Biochemist: The target is a uracil-DNA glycosylase from Bacillota, possibly just one domain of it: MRSKTERVICGTCQYWTGTRVPCFDNKGVPKVDIIDDFGQCENINSKFIDKKRKNENKCKYHSKWTELL

The starting binder is a 77-residue minibinder: MNELIILLRLFAQRGSPMVKAHAKDLLKKIKKMKKKEIIRLIKRFIRVVKKHAKHSKEMQALARKLEKAAKAFEKEN

Co-folded model of the target and the binder:
Amino acid sequence: MRSKTERVICGTCQYWTGTRVPCFDNKGVPKVDIIDDFGQCENINSKFIDKKRKNENKCKYHSKWTELL
Amino acid sequence: MNELIILLRLFAQRGSPMVKAHAKDLLKKIKKMKKKEIIRLIKRFIRVVKKHAKHSKEMQALARKLEKAAKAFEKEN
């Protein structure tokens, strides 16, 4: 799945362990290719710690993945 | 409290990107947190370190030091 880097989902979160790759679209706009459908959450602040999360799931403790900054 | 801060700074310098991110966040918040919350998050942080750095003797040693420091902190008034 290709997503905007600003989208507030587990797939753009620092603490989501699924595979994803920063990229650019054909217009040069920054995007992220989220390869895994599910990844484990390792956020110590979250009730979802140690839980498998779909890449489009949301969490109030989202922290933008530093590779997308 | 000082030992917790010193050890968290080492994790922020030497840890993996995920470990660094957690350590930096804890350093921003720790002086404003209640003791019970500090202990809870530190225990979770230690678990994350042990999982993500199980092959690093340095990180495992730092995790053990942090665990001892957290127990000492818990016993303080």
């Amino acid at each position: 799945m290709r997503s905007k880097t600003e989208r507030v989902i587990c797939g753009t979160c620092q603490y989501w362990t699924g595979t994803r790759v920063p990229c650019f679209d054909n217009k040069g706009v920054p995007k992220v290719d989220i390869i895994d459908d599910f990844g484990q959450c390792e956020n110590i602040n979250s009730k979802f710690i140690d839980k498998k999360r779909k890449n489009e799931n949301k969490c109030k403790y989202h922290s933008k993945w530093t590779e997308l900054l | 409290m000082n030992e917790l801060i010193i050890l968290l700074r080492l994790f922020a310098q030497r840890g993996s990107p995920m470990v660094k991110a957690h350590a930096k966040d804890l350093l921003k918040k720790i002086k404003k947190m209640k003791k019970k919350e500090i202990i809870r998050l530190i225990k979770r942080f230690i678990r994350v370190v042990k999982k993500h750095a199980k092959h690093s003797k340095e990180m495992q040693a730092l995790a053990r030091k942090l665990e001892k420091a957290a127990k000492a902190f818990e016993k303080e008034n």

Where do they meet?

Structural biologist: Helices 2 and 3 of the binder lie against a mostly loop surface of the target, around Q14 to T17 and E42 to I49, with strand residues Q40 and D50 alongside. All structures and binding effects here are computed, reflecting a prediction model's judgment of the interface rather than any measurement.

Biochemist: Take L26Y. The binder's L26, in helix 2, packs against target I44.

Structural biologist: Predicted affinity is far lower, and the mutant has no reliable pose. A tyrosine ring is probably too bulky where leucine meets that isoleucine.

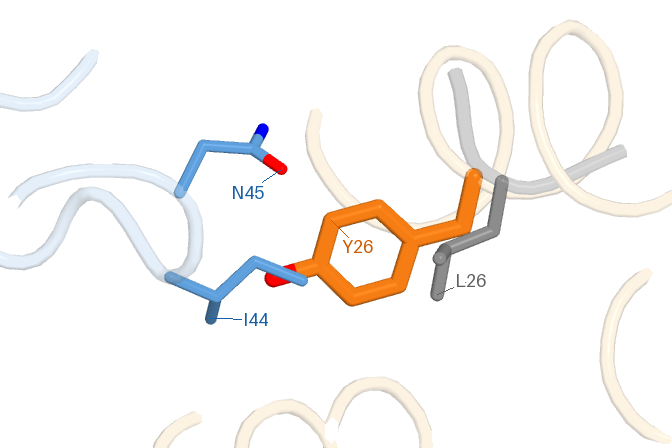
L26Y overlaid on the incumbent's pose near target I44 and N45, with the old side chain gray, the new one orange and target residues blue. These views use one predicted model apiece and draw its polar contacts as dashes; the discussion ignores those that don't recur across predictions.

Biochemist: What about K51M? That helix 3 lysine forms salt bridges with target E42 and D50.

Structural biologist: Predicted binding is greatly reduced, with no dependable placement on the target. Methionine has similar reach but no charge, so the acidic pair presumably loses a needed partner.

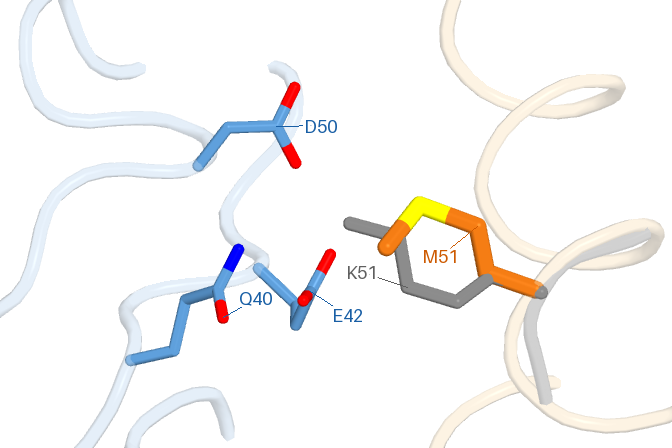
K51M overlaid on the incumbent's pose, with target Q40, E42 and D50.

Biochemist: Its neighbor H52 rests against target E42. What does H52K do?

Structural biologist: It leaves predicted binding essentially unchanged, so the starting design remains the incumbent. The lysine makes no lasting contact: an opposite charge nearby does not guarantee a salt bridge.

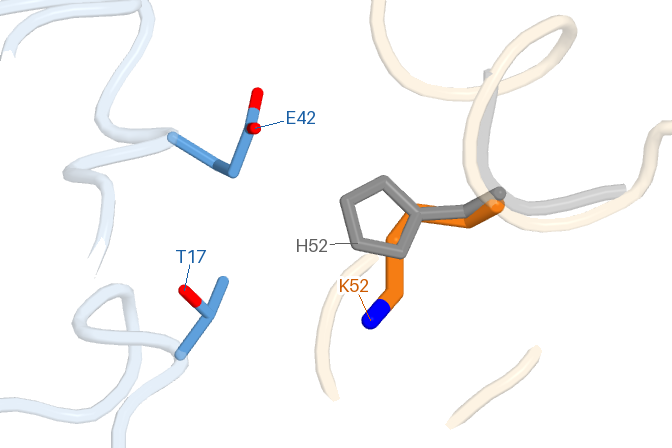
H52K beside target T17 and E42.

Biochemist: And A21M, in helix 2, where the alanine touches target Q14 and Y15?

Structural biologist: This mutant has much lower predicted affinity and cannot be docked with confidence. The helix may lie too close to the target loop to accommodate methionine easily.

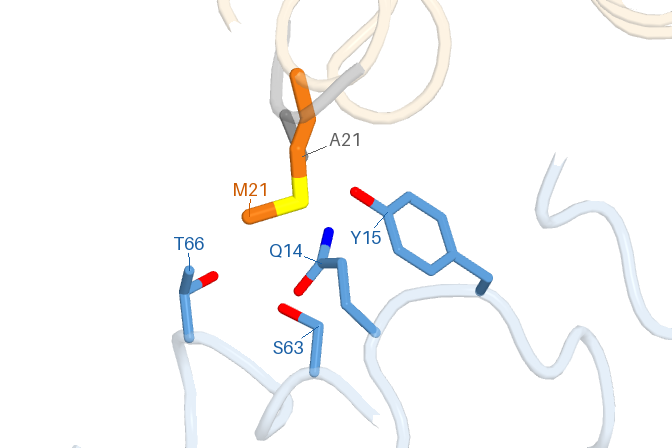
A21M with target Q14, Y15, S63 and T66.

Biochemist: A turn earlier, binder M18 packs against target Y15 and E42. How does M18L fare?

Structural biologist: Predicted binding is about the same, and the incumbent stays. Leucine keeps the E42 contact but loses Y15, while binder H22 gains a hydrogen bond to the target's I44 backbone and binder H52 gains one to E42. Those changes may offset each other.

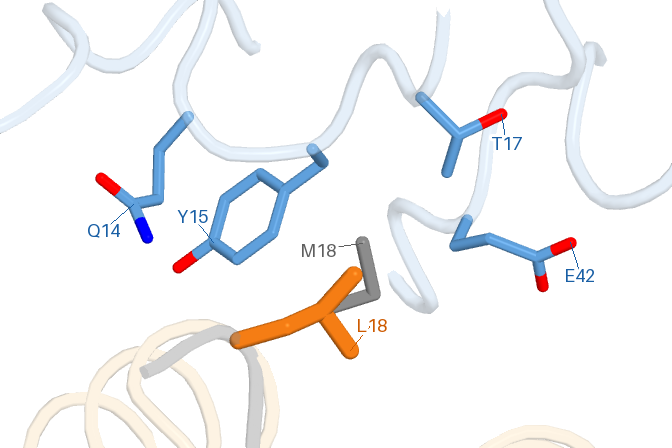
M18L with target Q14, Y15, T17 and E42.

Biochemist: Suppose the same methionine becomes lysine, M18K.

Structural biologist: Then predicted affinity is far lower, and no convincing pose emerges. Despite the nearby target E42, this position seems to need a nonpolar side chain.

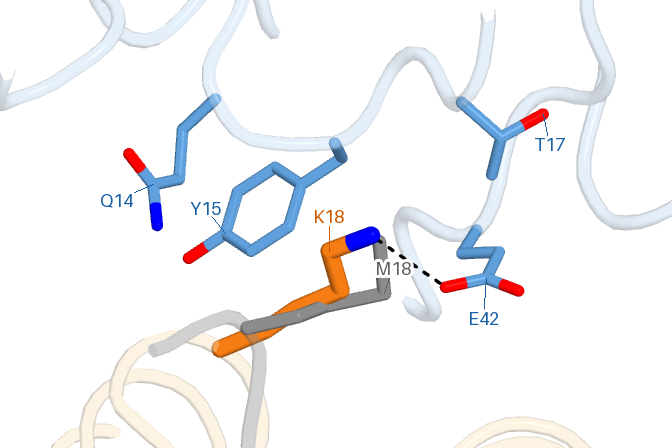
M18K with target Q14, Y15, T17 and E42.

Biochemist: Binder F45, in helix 3, only grazes target I44. What happens with F45Q?

Structural biologist: Predicted binding is sharply reduced, and the pose becomes uncertain. So light a contact hardly explains that; perhaps the phenylalanine also supports the binder's own helix packing.

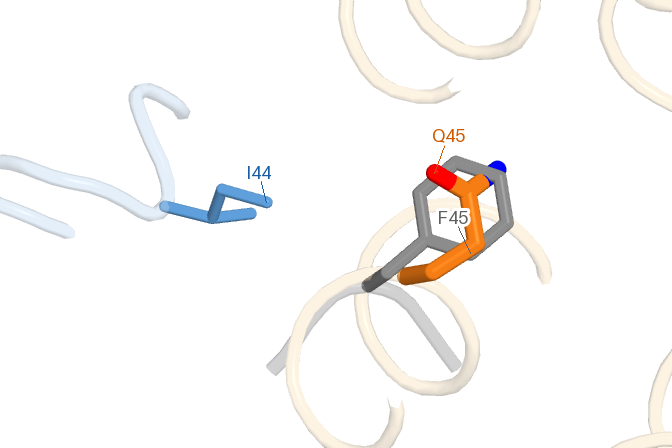
F45Q overlaid on the incumbent's pose, beside target I44.

Biochemist: Consider H22N with K71N. Binder H22, in helix 2, packs against target Y15, N43 and I44 and hydrogen-bonds to the E42 backbone. K71, in helix 4, has no stable target contact.

Structural biologist: Predicted affinity is higher, and this mutant becomes the incumbent. N22 still packs against Y15 and I44, drops N43, and hydrogen-bonds to the backbones of both E42 and I44. N71 makes no steady contact. Binder D25 gains a hydrogen bond to target N45, and binder F45 now packs against I44. A compact amide plausibly suits that exposed backbone, but neither substitution appears alone, so the credit cannot be assigned.

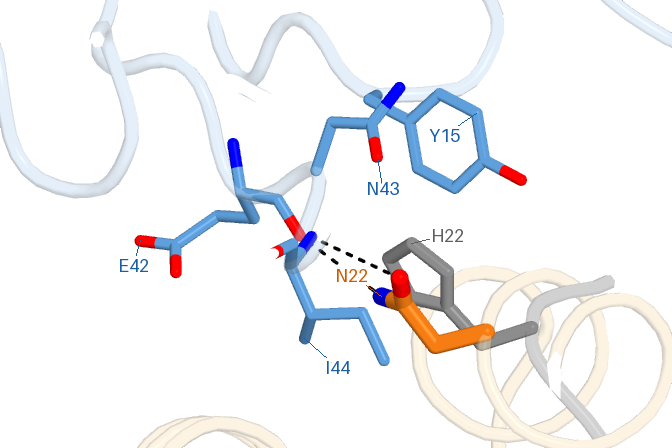
H22N with target Y15, E42, N43 and I44.

Biochemist: On that background, what about V48D? This helix 3 valine brushes target E42 and I44.

Structural biologist: The result is greatly reduced predicted binding, without a trustworthy pose. Aspartate probably puts negative charge too near E42 while removing nonpolar surface beside I44.

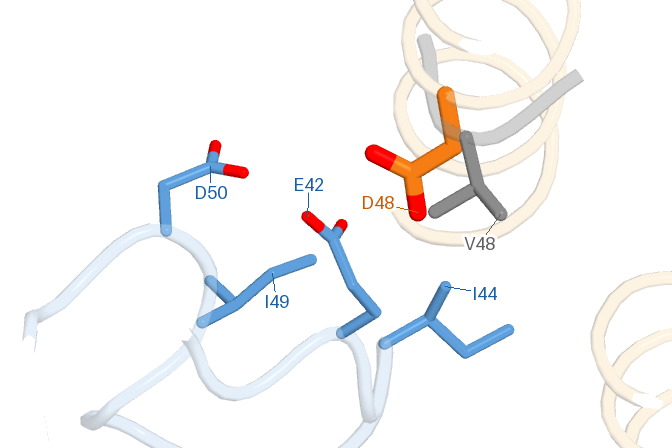
V48D overlaid on the incumbent's pose, with target E42, I44, I49 and D50.

Biochemist: And A21Y, replacing the alanine against target Q14 and Y15?

Structural biologist: Predicted affinity is lower. Tyrosine keeps those contacts, reaches target T66 and hydrogen-bonds through its backbone to Y15. Binder M18 picks up target T17, and binder D25 switches its hydrogen bond from target N45 to Y15. A larger residue may shift the helix unfavorably, though size alone cannot explain why tyrosine keeps a pose when methionine, on the earlier background, does not.

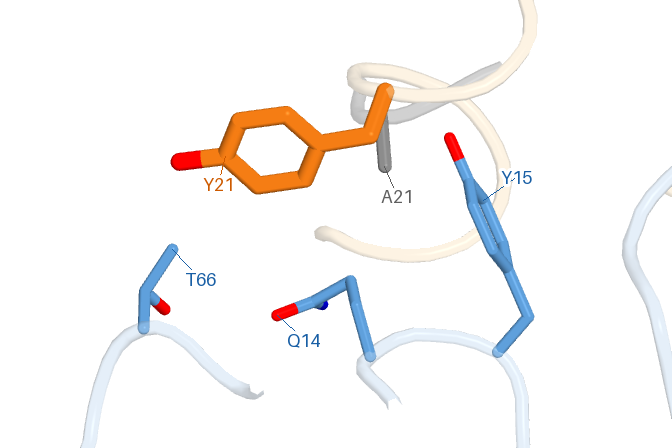
A21Y with target Q14, Y15 and T66.

Biochemist: How about K51L, at the lysine bridging target E42 and D50?

Structural biologist: Here predicted binding is reduced. Leucine only skims both acids and cannot form salt bridges. Together with methionine, that suggests the positive charge matters.

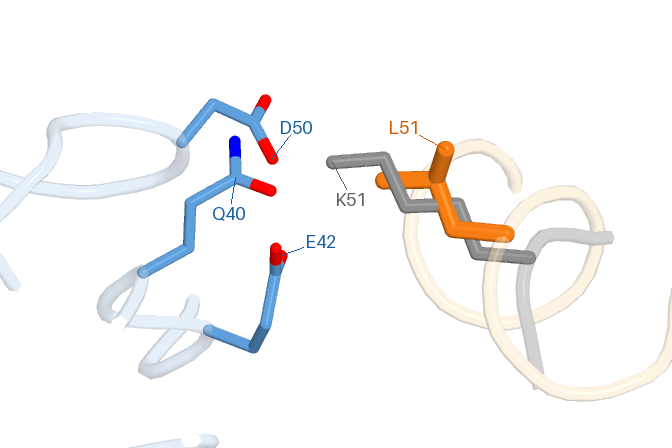
K51L with target Q40, E42 and D50.

Biochemist: Binder N22 lies against target Y15 and I44 and bonds to the E42 and I44 backbones. What does N22W give?

Structural biologist: Much lower predicted affinity, with no well-defined pose. Tryptophan likely overfills a space that takes histidine or asparagine, and it cannot reproduce the amide's hydrogen bonds.

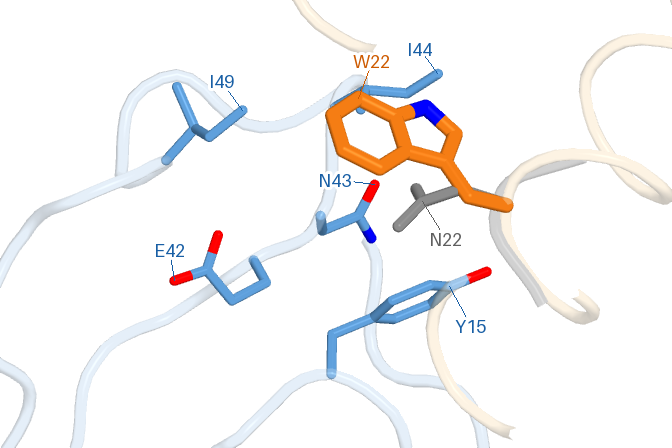
N22W overlaid on the incumbent's pose, with target Y15, E42, N43, I44 and I49.

Biochemist: Take A21M with H52Y. Binder A21 meets target Q14 and Y15, while H52 now just brushes target T17 and E42.

Structural biologist: Predicted binding is heavily reduced, and the placement is unreliable. A21M alone does the same to the starting design, so it could account for this, leaving the tyrosine's effect unknown.

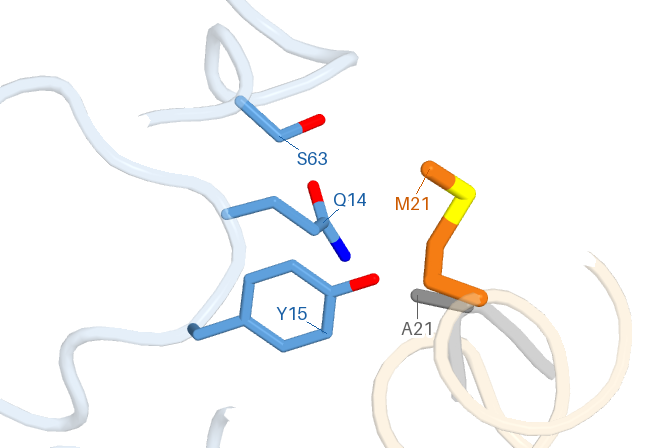
A21M in the double mutant, with target Q14, Y15 and S63.

Biochemist: And H52L by itself, replacing that light contact with target T17 and E42?

Structural biologist: Predicted binding is improved, making this the incumbent. Leucine packs against E42, and binder M18 gains contacts with target W16 and T17. A compact nonpolar group may cover the glutamate's carbon stem better than histidine or lysine does.

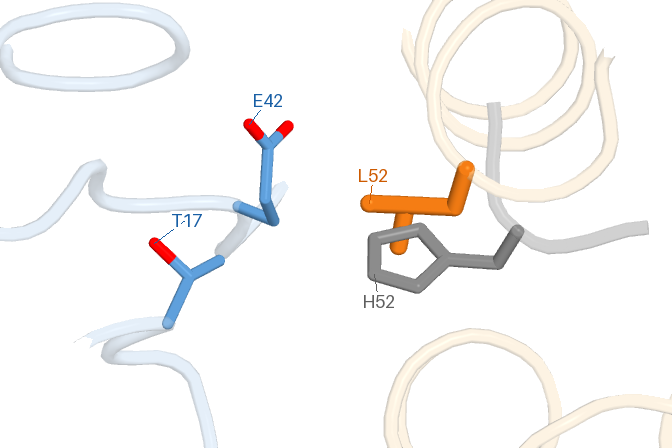
H52L beside target T17 and E42.

Biochemist: So binder M18 now touches target Y15, W16, T17 and E42. What about M18I?

Structural biologist: It has higher predicted affinity and takes over as incumbent. Isoleucine keeps only Y15 and T17, so the contacts don't explain the gain. Its stiffer nonpolar shape may fit Y15 well, a contact that leucine loses.

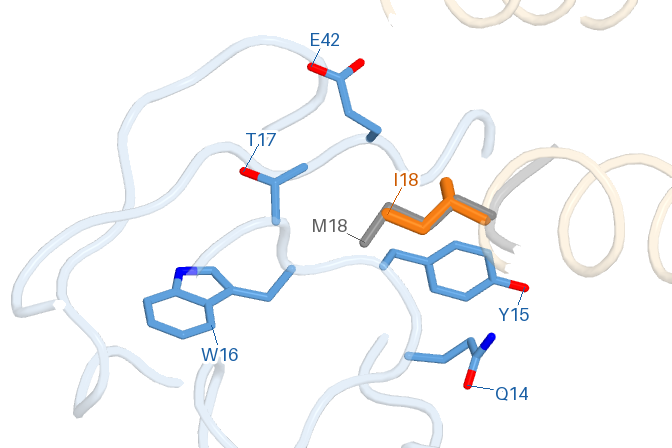
M18I with target Q14, Y15, W16, T17 and E42.

Biochemist: Binder R44, in helix 3, packs against target I44 and I49 and hydrogen-bonds to the I44 and S46 backbones. How does R44Q compare?

Structural biologist: Predicted affinity is lower. Glutamine retains the packing but loses those bonds, probably for lack of arginine's reach and donor groups. Elsewhere, the backbone of binder P17 bonds to target Q14, and binder D25 trades target N45 for Y15.

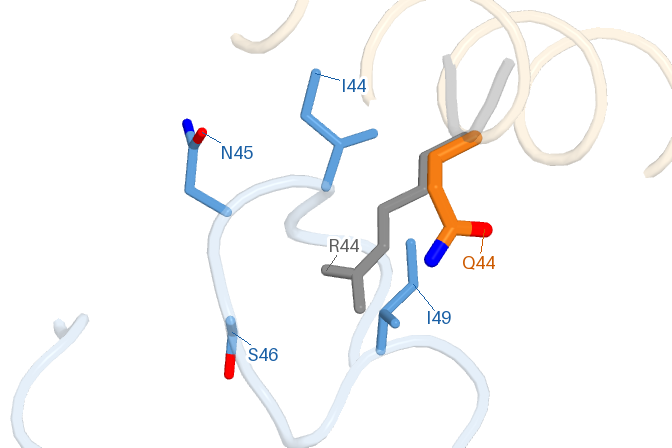
R44Q with target I44, N45, S46 and I49.

Biochemist: What about D25S, at the helix 2 aspartate that hydrogen-bonds to target N45?

Structural biologist: Predicted binding is improved, and the mutant replaces the incumbent. Serine keeps the N45 bond, while binder I18 loses target T17. The contacts offer no clear reason, though a small neutral group may be easier to bury than a carboxylate.

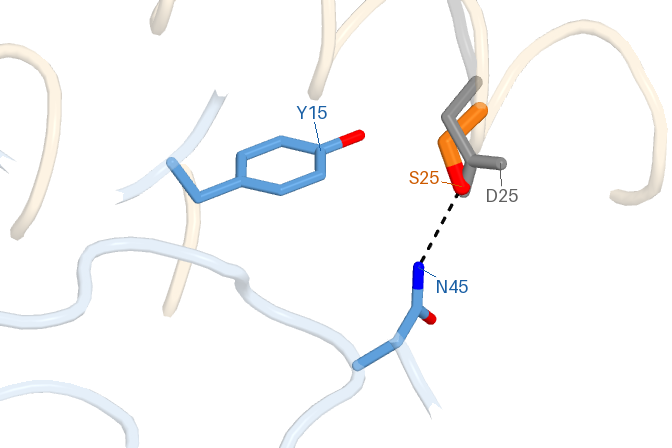
D25S with target Y15 and N45.

Biochemist: Which design is best overall?

Structural biologist: That one, carrying M18I, H22N, D25S, H52L and K71N. Its modelled interface is confident, and its predicted affinity is far higher than at the start: MNELIILLRLFAQRGSPIVKANAKSLLKKIKKMKKKEIIRLIKRFIRVVKKLAKHSKEMQALARKLEKAANAFEKEN

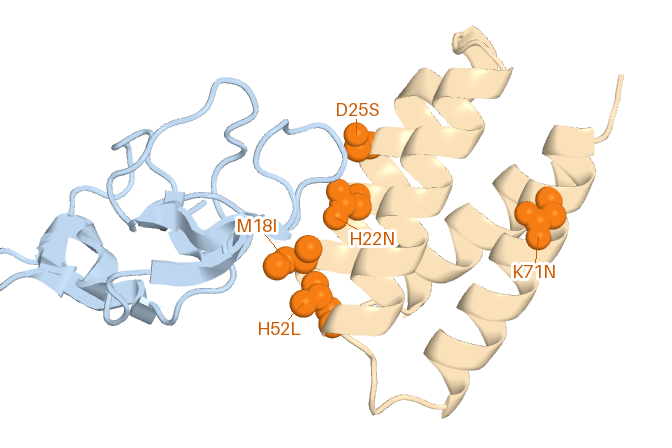
The final complex, with the target pale blue, the binder pale orange and side chains that differ from the start as orange spheres.

Biochemist: So what does this target want from a binder?

Structural biologist: The predictions favor nonpolar packing bordered by well-placed polar groups. Target I44 is surrounded by binder L26, L41 and F45, while binder N22 and R44 hydrogen-bond to that loop's backbone. Target Y15 is best met by isoleucine at binder position 18 and a small alanine at 21. Target N45 takes hydrogen bonds from binder S25 and K29. The acidic patch calls for positive charge, with binder K51 pairing with target E42 and D50 and binder R47 with D50, while binder V48 and L52 pack against E42.

On the binder, the predictions argue against bulky replacements at 21, 22 and 26, lysine at 18, glutamine at 45, an acid at 48, and giving up R44 or the charge of K51.